Engineer: How does a small protein cover exposed hydrophobic side chains while also satisfying a strand's backbone and the charges nearby? That is the problem on TnpB, an accessory protein of bacterial IS66 insertion sequences.

The target is: MLSLGGNHRVFLCRHAVDFRRAHDGLCALVRDGFGDDPFSGDVFVFHNGAKDRVKLLLWDRNGFWLLYKRLEQGTFPFDVGGEGPRVEIERRDWR

The starting minibinder is: MSTIEKLIKEYKEAMEEVKKNRKNGKYLKLIGFRKTPKKEIYVYERKEKGQTITLYLILYLNQ

Predicted complex (target, then binder):
């Protein structure tokens, strides 16, 4: 079963990311910037400066999956306030 | 539903469409596909409130 099983964690990067980076650059940010394991099966969420683009990064057994979503107009209302490089989103309704 | 919860649900739906090898689902229209030696790119389109939303689902074939 592929997936975002019931016990995965979701992390949101608090700072904007240059989306010209390849997935290796995002993996480095997870490892070096967050101190997390990009191969953990957790979901890592990134946004650009304008907040009209988002990337979700997930390792499964066969490789990385990247969802890239772009809004034609408007922005994502991410709450990136607070301290630290990322915030964990704790919701049981992920499943 | 929060923004992040909606994104996770949409991510699950997109991956399910790819795994079922479907070109079009109920909510997503596949409008492009590319394969290189290192990745597969699925491009989906969805209409929402008069705007077109583009979803790229990319599988990196790393070893």
């Amino acid at each position: 079963m592929l997936s975002l099983g019931g016990n995965h964690r979701v992390f949101l990067c608090r700072h904007a990311v240059d989306f010209r980076r390849a997935h290796d650059g995002l993996c480095a940010l997870v490892r070096d910037g967050f101190g997390d394991d990009p191969f953990s099966g957790d979901v890592f969420v990134f946004h650009n400066g304008a907040k009209d683009r988002v990337k979700l990064l997930l390792w499964d057994r066969n490789g990385f999956w990247l969802l890239y979503k772009r809004l034609e107009q408007g922005t994502f209302p991410f709450d990136v306030g607070g301290e630290g490089p990322r915030v964990e989103i704790e919701r049981r309704d992920w499943r | 539903m929060s923004t992040i919860e909606k994104l996770i649900k949409e991510y699950k739906e997109a991956m399910e469409e790819v795994k079922k090898n479907r070109k079009n689902g109920k909510y997503l229209k596949l409008i492009g596909f590319r394969k290189t030696p290192k990745k597969e790119i699925y491009v989906y389109e969805r209409k929402e409130k008069g705007q077109t939303i583009t979803l790229y689902l990319i599988l990196y074939l790393n070893q």

Analyst: It lays its first helix across the hydrophobic patch and pairs its third strand with the target's. Every structure and binding outcome here is predicted from a modelled interface, not measured.

Engineer: Quick question: does Lys12Arg make the binder bind better?

Analyst: No, predicted binding stays about the same. The binder's helical Lys12 hydrogen-bonds to the backbone of target Leu4 and Trp94. Arginine only grazes Leu4, so those bonds seem dispensable.

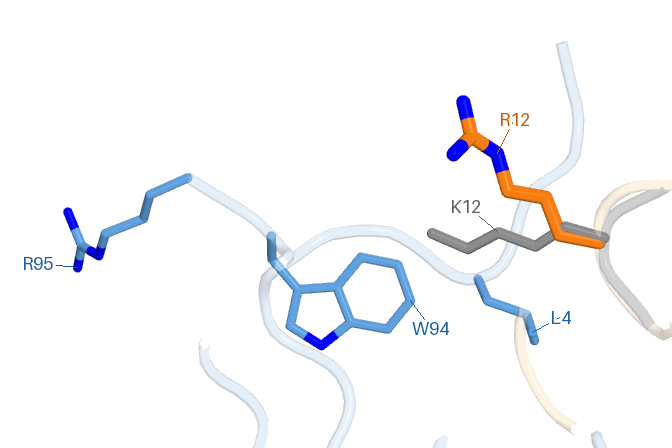
Lys12Arg near target Leu4, Trp94 and Arg95, with the old side chain gray, the new one orange and target residues blue. Here and below, any dashes link polar atoms that lie close in one sampled model; some don't hold up in repeat predictions, and the text doesn't count them.

Engineer: How would Leu59Ile, in the third strand, change the interaction?

Analyst: It likely wouldn't change it. Both isomers rest against target Trp65, offering similar hydrophobic surface.

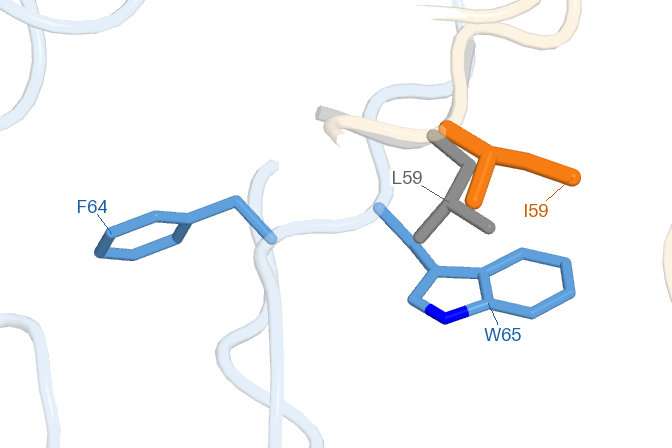
Leu59Ile beside target Phe64 and Trp65.

Engineer: Tell me if Lys12Glu compromises binding.

Analyst: No, predicted binding is intact. Glutamate still touches target Leu4 and hydrogen-bonds to backbone, now at Leu4 and Gly5. Charge apparently matters little here.

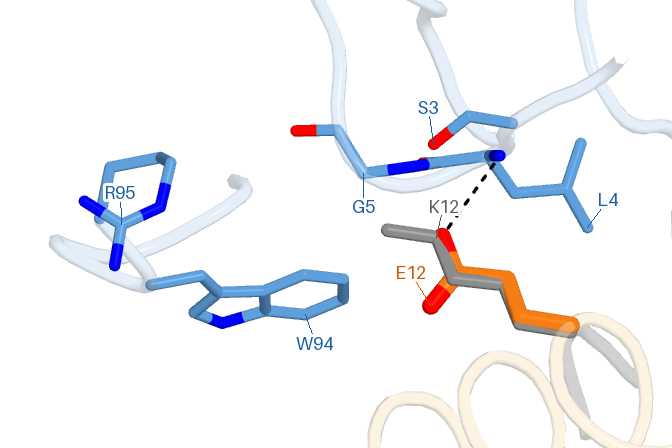
Lys12Glu with target Leu4, Gly5 and Trp94.

Engineer: Does Leu7Phe improve binding?

Analyst: No, it is predicted to bind worse. From the helix, Leu7 nestles against target Val54, Leu56 and Phe78. The ring adds Lys55, Leu67 and Lys69 but leaves Phe78, and binder Tyr11 loses its hydrogen bond to target Trp65. The shape probably fits poorly.

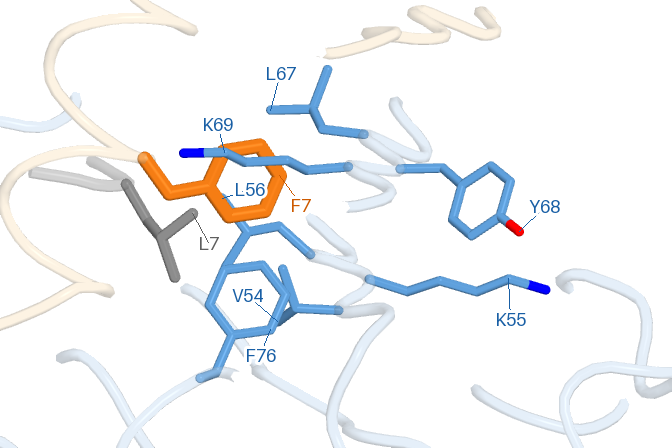
Leu7Phe among target Val54, Leu56, Leu67 and Lys69.

Engineer: What would Glu5Arg do to the interaction?

Analyst: It would strengthen it, by prediction. Glu5, early in the helix, forms a salt bridge with target Arg91. Arginine gives that up, keeps touching Trp94, and reaches Asp93 and the backbone of Arg92 and Arg95. Its long, hydrogen-donating side chain seems to suit the target's tail. This becomes the parent sequence.

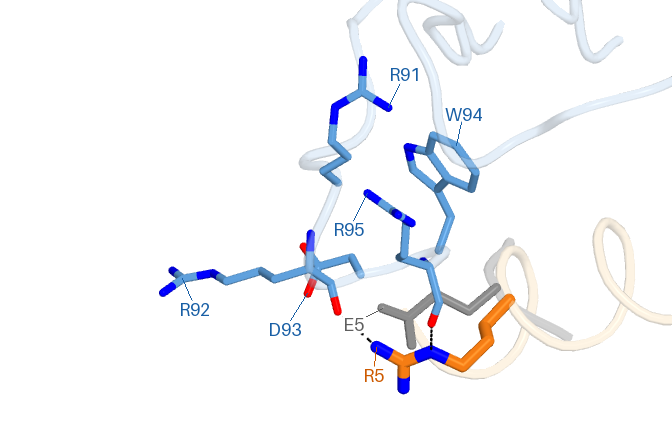
Glu5Arg beside target Arg91 through Arg95.

Engineer: Tell me if Lys19Gln hurts binding.

Analyst: No, binding is expected to hold. Late in the helix, lysine's contact with target Met1 gives way to glutamine's with Trp65, apparently an even trade.

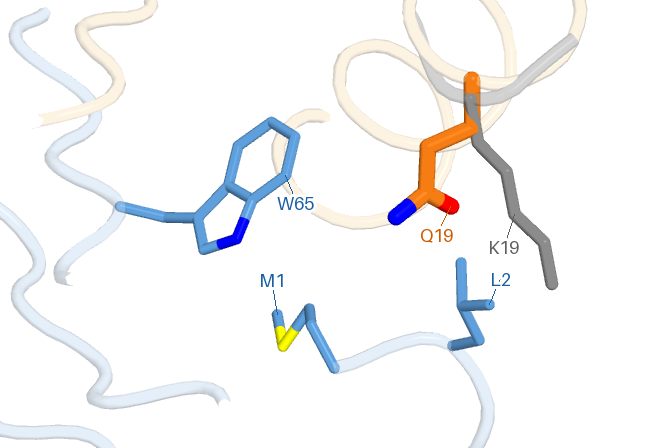
Lys19Gln with target Met1, Leu2 and Trp65.

Engineer: Does Ile53Val help?

Analyst: No, predicted binding stays level. The smaller strand residue still meets target Lys69 and adds Leu71. Binder Glu48 also gains a salt bridge with Lys69, without evident benefit.

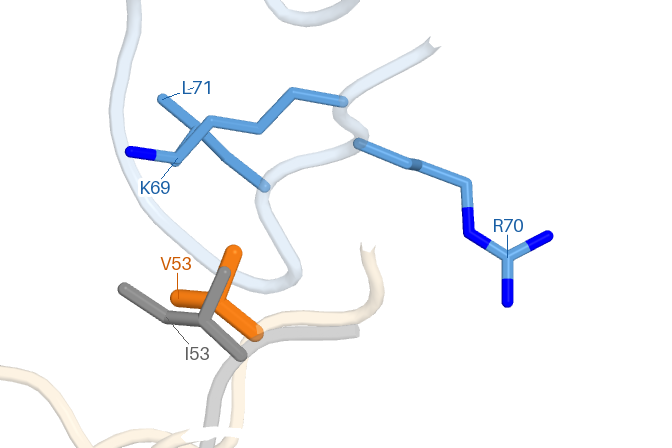
Ile53Val near target Lys69 and Leu71.

Engineer: How would Arg5Glu/Thr54Ile affect the interaction?

Analyst: The model says it would weaken it. Glutamate keeps only target Trp94, losing arginine's backbone bonds. Strand position 54 merely brushes target Tyr68 through Arg70 with either residue. Undoing Glu5Arg could explain the drop, but the effect of Thr54Ile isn't isolated.

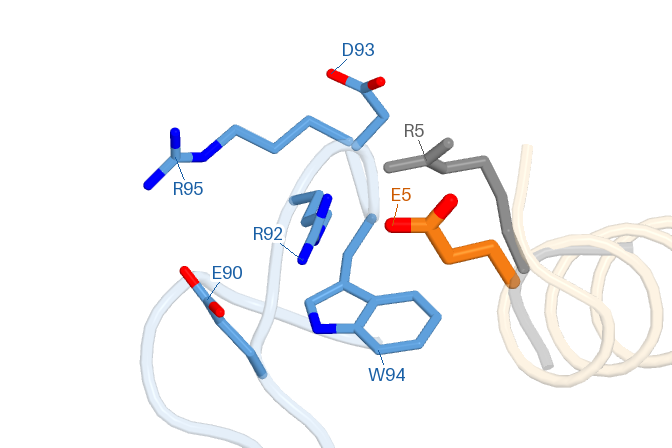
Arg5Glu with target Arg92, Asp93, Trp94 and Arg95.

Engineer: Tell me if Arg5Asn compromises binding.

Analyst: Yes, predicted binding is compromised. Asparagine skims target Glu90 through Arg92 without arginine's hydrogen bonds, and binder Ile8 loses target Trp94. Polarity without reach seems insufficient.

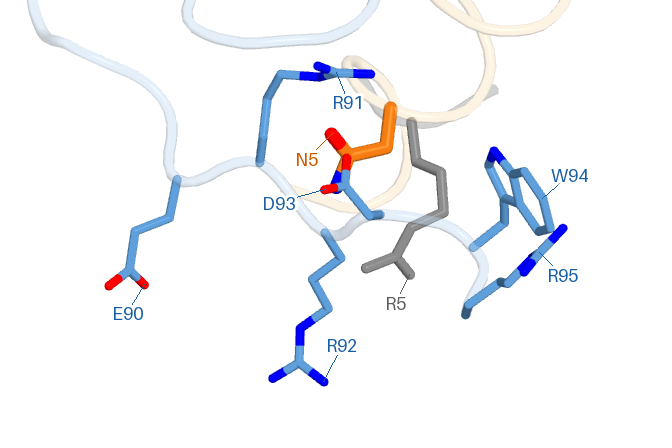
Arg5Asn beside target Glu90 through Arg95.

Engineer: Does Leu7Ala make it bind better?

Analyst: No, it is predicted to bind far worse. Alanine retains target Leu56 but cannot reach Val54 or Phe78, probably leaving a hollow in the hydrophobic interface.

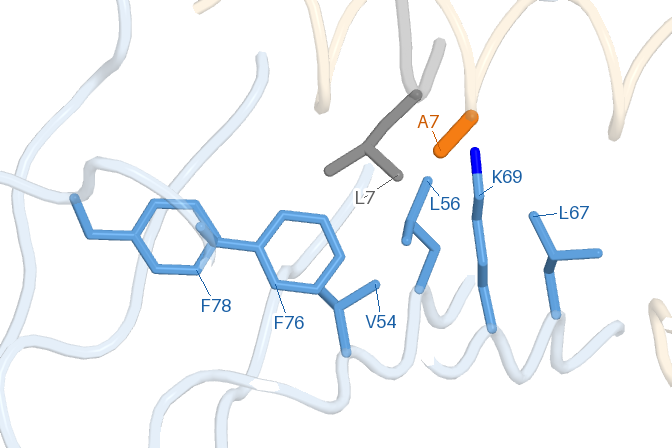
Leu7Ala facing target Val54, Leu56 and Phe78.

Engineer: How would Leu57Phe change things?

Analyst: It would weaken modelled binding. In the third strand, Leu57 contacts target Trp65 and Leu67, while phenylalanine keeps only Leu67. The rigid ring may be unable to settle against Trp65.

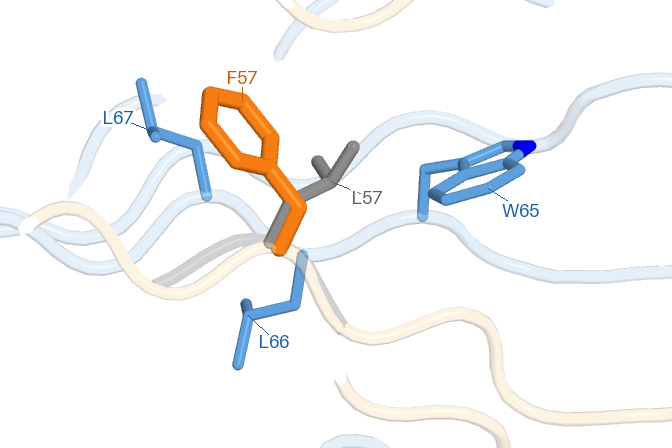
Leu57Phe near target Trp65 and Leu67.

Engineer: Tell me if Leu7Met costs any binding.

Analyst: Yes, predicted binding falls. Methionine keeps target Val54 and Leu56 but swaps Phe78 for Lys69. Every replacement at position 7 loses Phe78, suggesting that leucine's branched shape matters beyond its hydrophobicity.

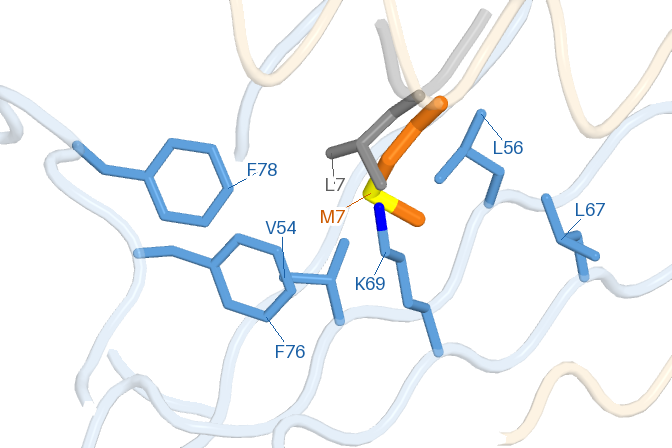
Leu7Met among target Val54, Leu56, Lys69 and Phe78.

Engineer: Does Tyr11Glu/Met15Trp strengthen binding?

Analyst: No, the prediction is far worse, and the binder cannot be placed reliably. In the parent sequence, helical Tyr11 covers target Leu56, Leu58, Trp65 and Leu67, and Met15 touches Leu2, Leu58 and Trp65. Burying a charge or crowding in a large ring could each be costly, but their effects can't be separated.

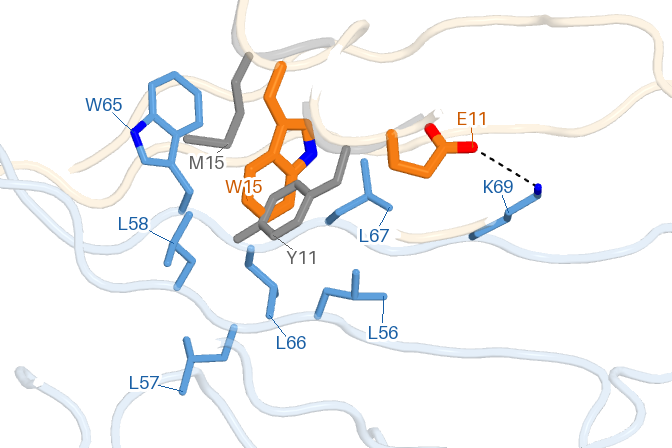
Tyr11Glu/Met15Trp with target Leu56, Leu58, Trp65 and Leu67.

Engineer: How would Tyr60Trp alter the interaction?

Analyst: It is expected to weaken it. At the strand's end, tryptophan keeps tyrosine's contacts with target His23 and Phe64, backbone pairing included, and adds a hydrogen bond to His23. Binder Met15 loses target Leu2, but the contacts don't clearly explain the decline.

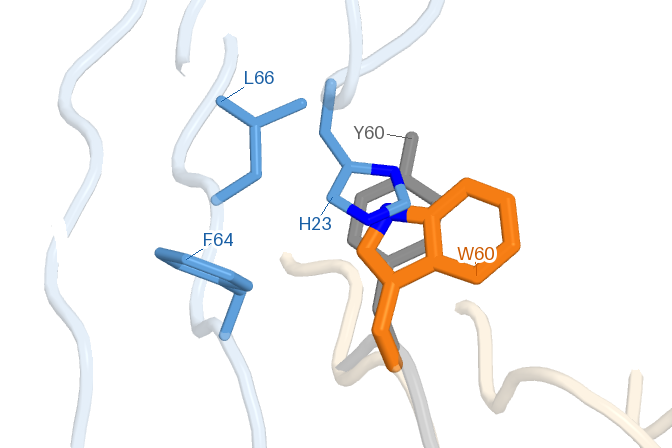
Tyr60Trp beside target His23 and Phe64.

Engineer: Tell me if Thr3Ala/Asn62Lys compromises binding.

Analyst: No, predicted binding is intact. At the helix's start, alanine keeps target Pro77 but drops Phe78. In the binder's tail, lysine touches target Trp59 and pairs backbones with target Asn62, which the asparagine only grazed. The effects may be small or may cancel.

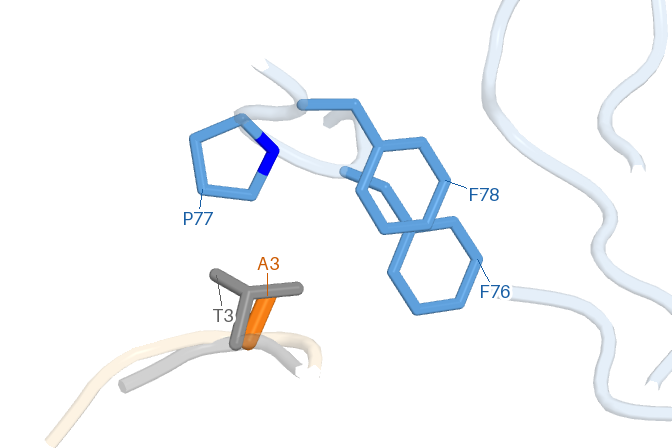
Thr3Ala near target Pro77 and Phe78.

Engineer: Does Tyr11Leu/Lys12Phe improve binding?

Analyst: Yes, predicted binding goes up. Leucine gives up tyrosine's backbone hydrogen bonds and contact with target Trp65, but keeps Leu56, Leu58 and Leu67 and adds Val43. Lys12 touched target Leu2, whereas phenylalanine spreads over Leu4, Gly5, His8, Val43 and Leu58. Better hydrophobic fit is plausible, though this mutant cannot apportion credit. Both mutations join Arg5 in the parent sequence.

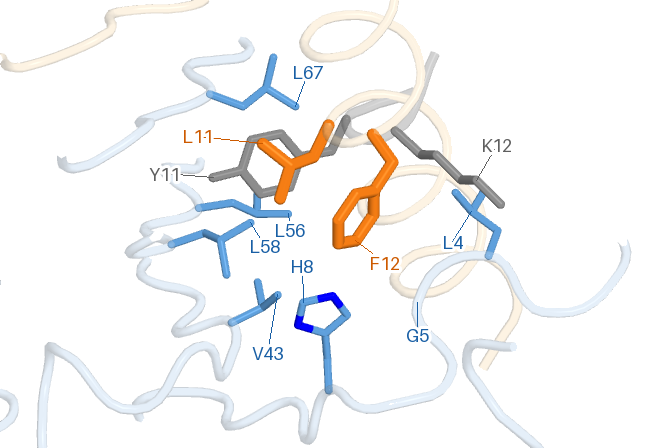
Tyr11Leu/Lys12Phe among target Leu4, His8, Val43, Leu56 and Leu58.

Engineer: What would Tyr60Lys do?

Analyst: It would weaken predicted binding. Lysine keeps the backbone pairing and gains a salt bridge with target Asp24, but loses tyrosine's packing against Phe64 and Leu66. Since tryptophan also fares worse, tyrosine's particular fit may matter.

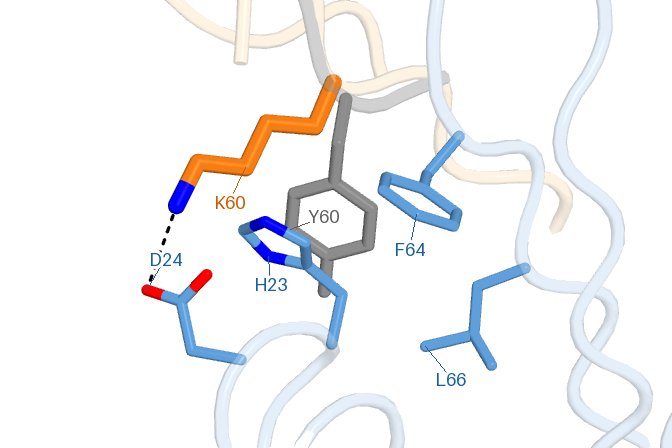
Tyr60Lys with target His23, Asp24, Phe64 and Leu66.

Engineer: Tell me if Phe12Glu hurts binding.

Analyst: No, it is predicted to stay about the same. Glutamate abandons the ring's broad contact, touching target Ser3 and Leu4 and hydrogen-bonding to the Leu4 backbone. That suggests the previous gain owes more to Leu11. The parent sequence keeps Phe12.

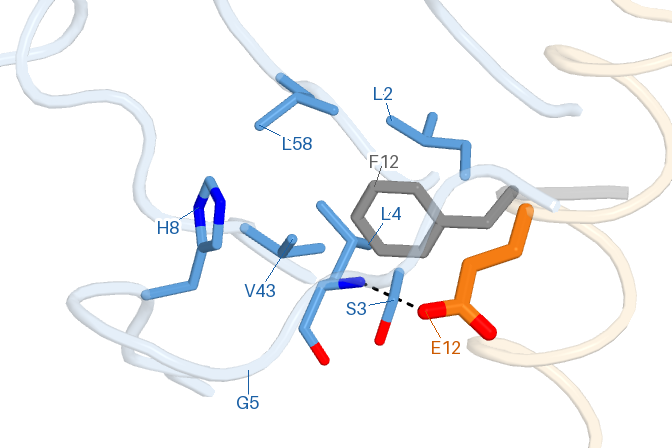
Phe12Glu near target Ser3, Leu4, Val43 and Leu58.

Engineer: Does Leu57Arg make the binder bind better?

Analyst: Yes, predicted binding rises. Arginine loses target Leu67, keeps Trp65, and hydrogen-bonds to Asn62 and the backbone of Asp60, Gly63 and Phe64. The binder's strand also slides by two residues, so its Tyr56 pairs with target Leu66 instead of Tyr68. Binder Lys39 gains a hydrogen bond to target His23 and a salt bridge with Asp24. The benefit may come from this whole rearrangement, and the mutation is kept.

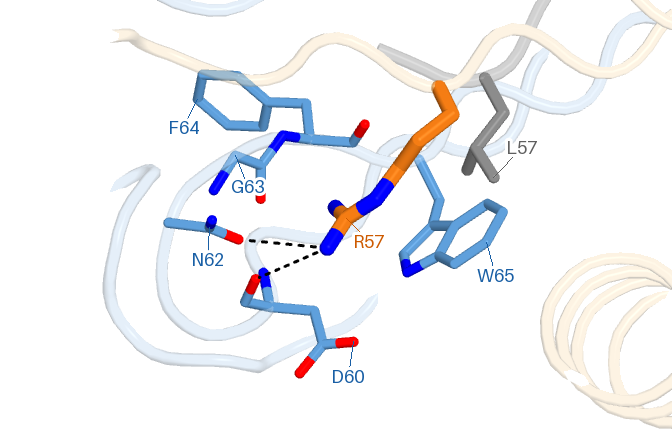
Leu57Arg with target Asp60, Asn62, Gly63, Phe64 and Trp65, the old binder overlaid on the new pose.

Engineer: Which design comes out best overall?

Analyst: Glu5Arg/Tyr11Leu/Lys12Phe/Leu57Arg, predicted to bind far better than the start, with a confidently modelled interface.

Its sequence is: MSTIRKLIKELFEAMEEVKKNRKNGKYLKLIGFRKTPKKEIYVYERKEKGQTITLYRILYLNQ

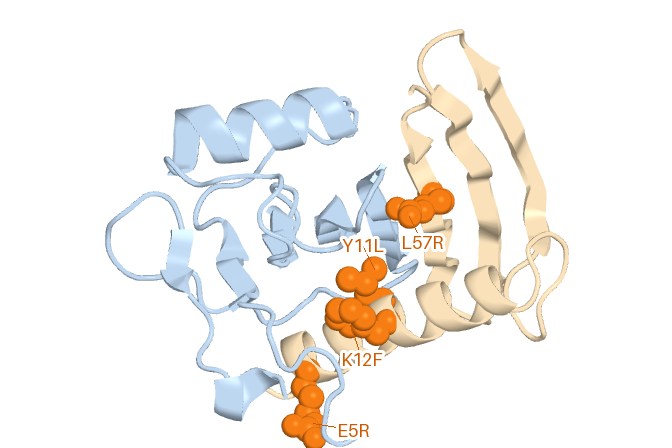
The final complex, with the target pale blue, the binder pale orange and side chains that differ from the start as orange spheres.

Engineer: So what does this target want from a binder?

Analyst: The predictions favor a helix with well-fitted aliphatic side chains: Leu7 against target Val54, Leu56 and Phe78, and Leu11 against Val43, Leu56, Leu58 and Leu67. Alongside it, they favor a strand paired with the target's backbone from Asn62 to Arg70. Arginine is preferred at binder positions 5 and 57, where it can donate hydrogen bonds to the target's tail and turn. Tyrosine is preferred at 60, though its replacements predate the strand's shift, while position 12 tolerates either charge or a ring.

They disfavor shrinking or reshaping Leu7, shortening Arg5, putting phenylalanine at 57, and combining a charge at 11 with extra bulk at 15. An added salt bridge or hydrogen bond is no guarantee of better predicted binding, especially if it costs hydrophobic packing.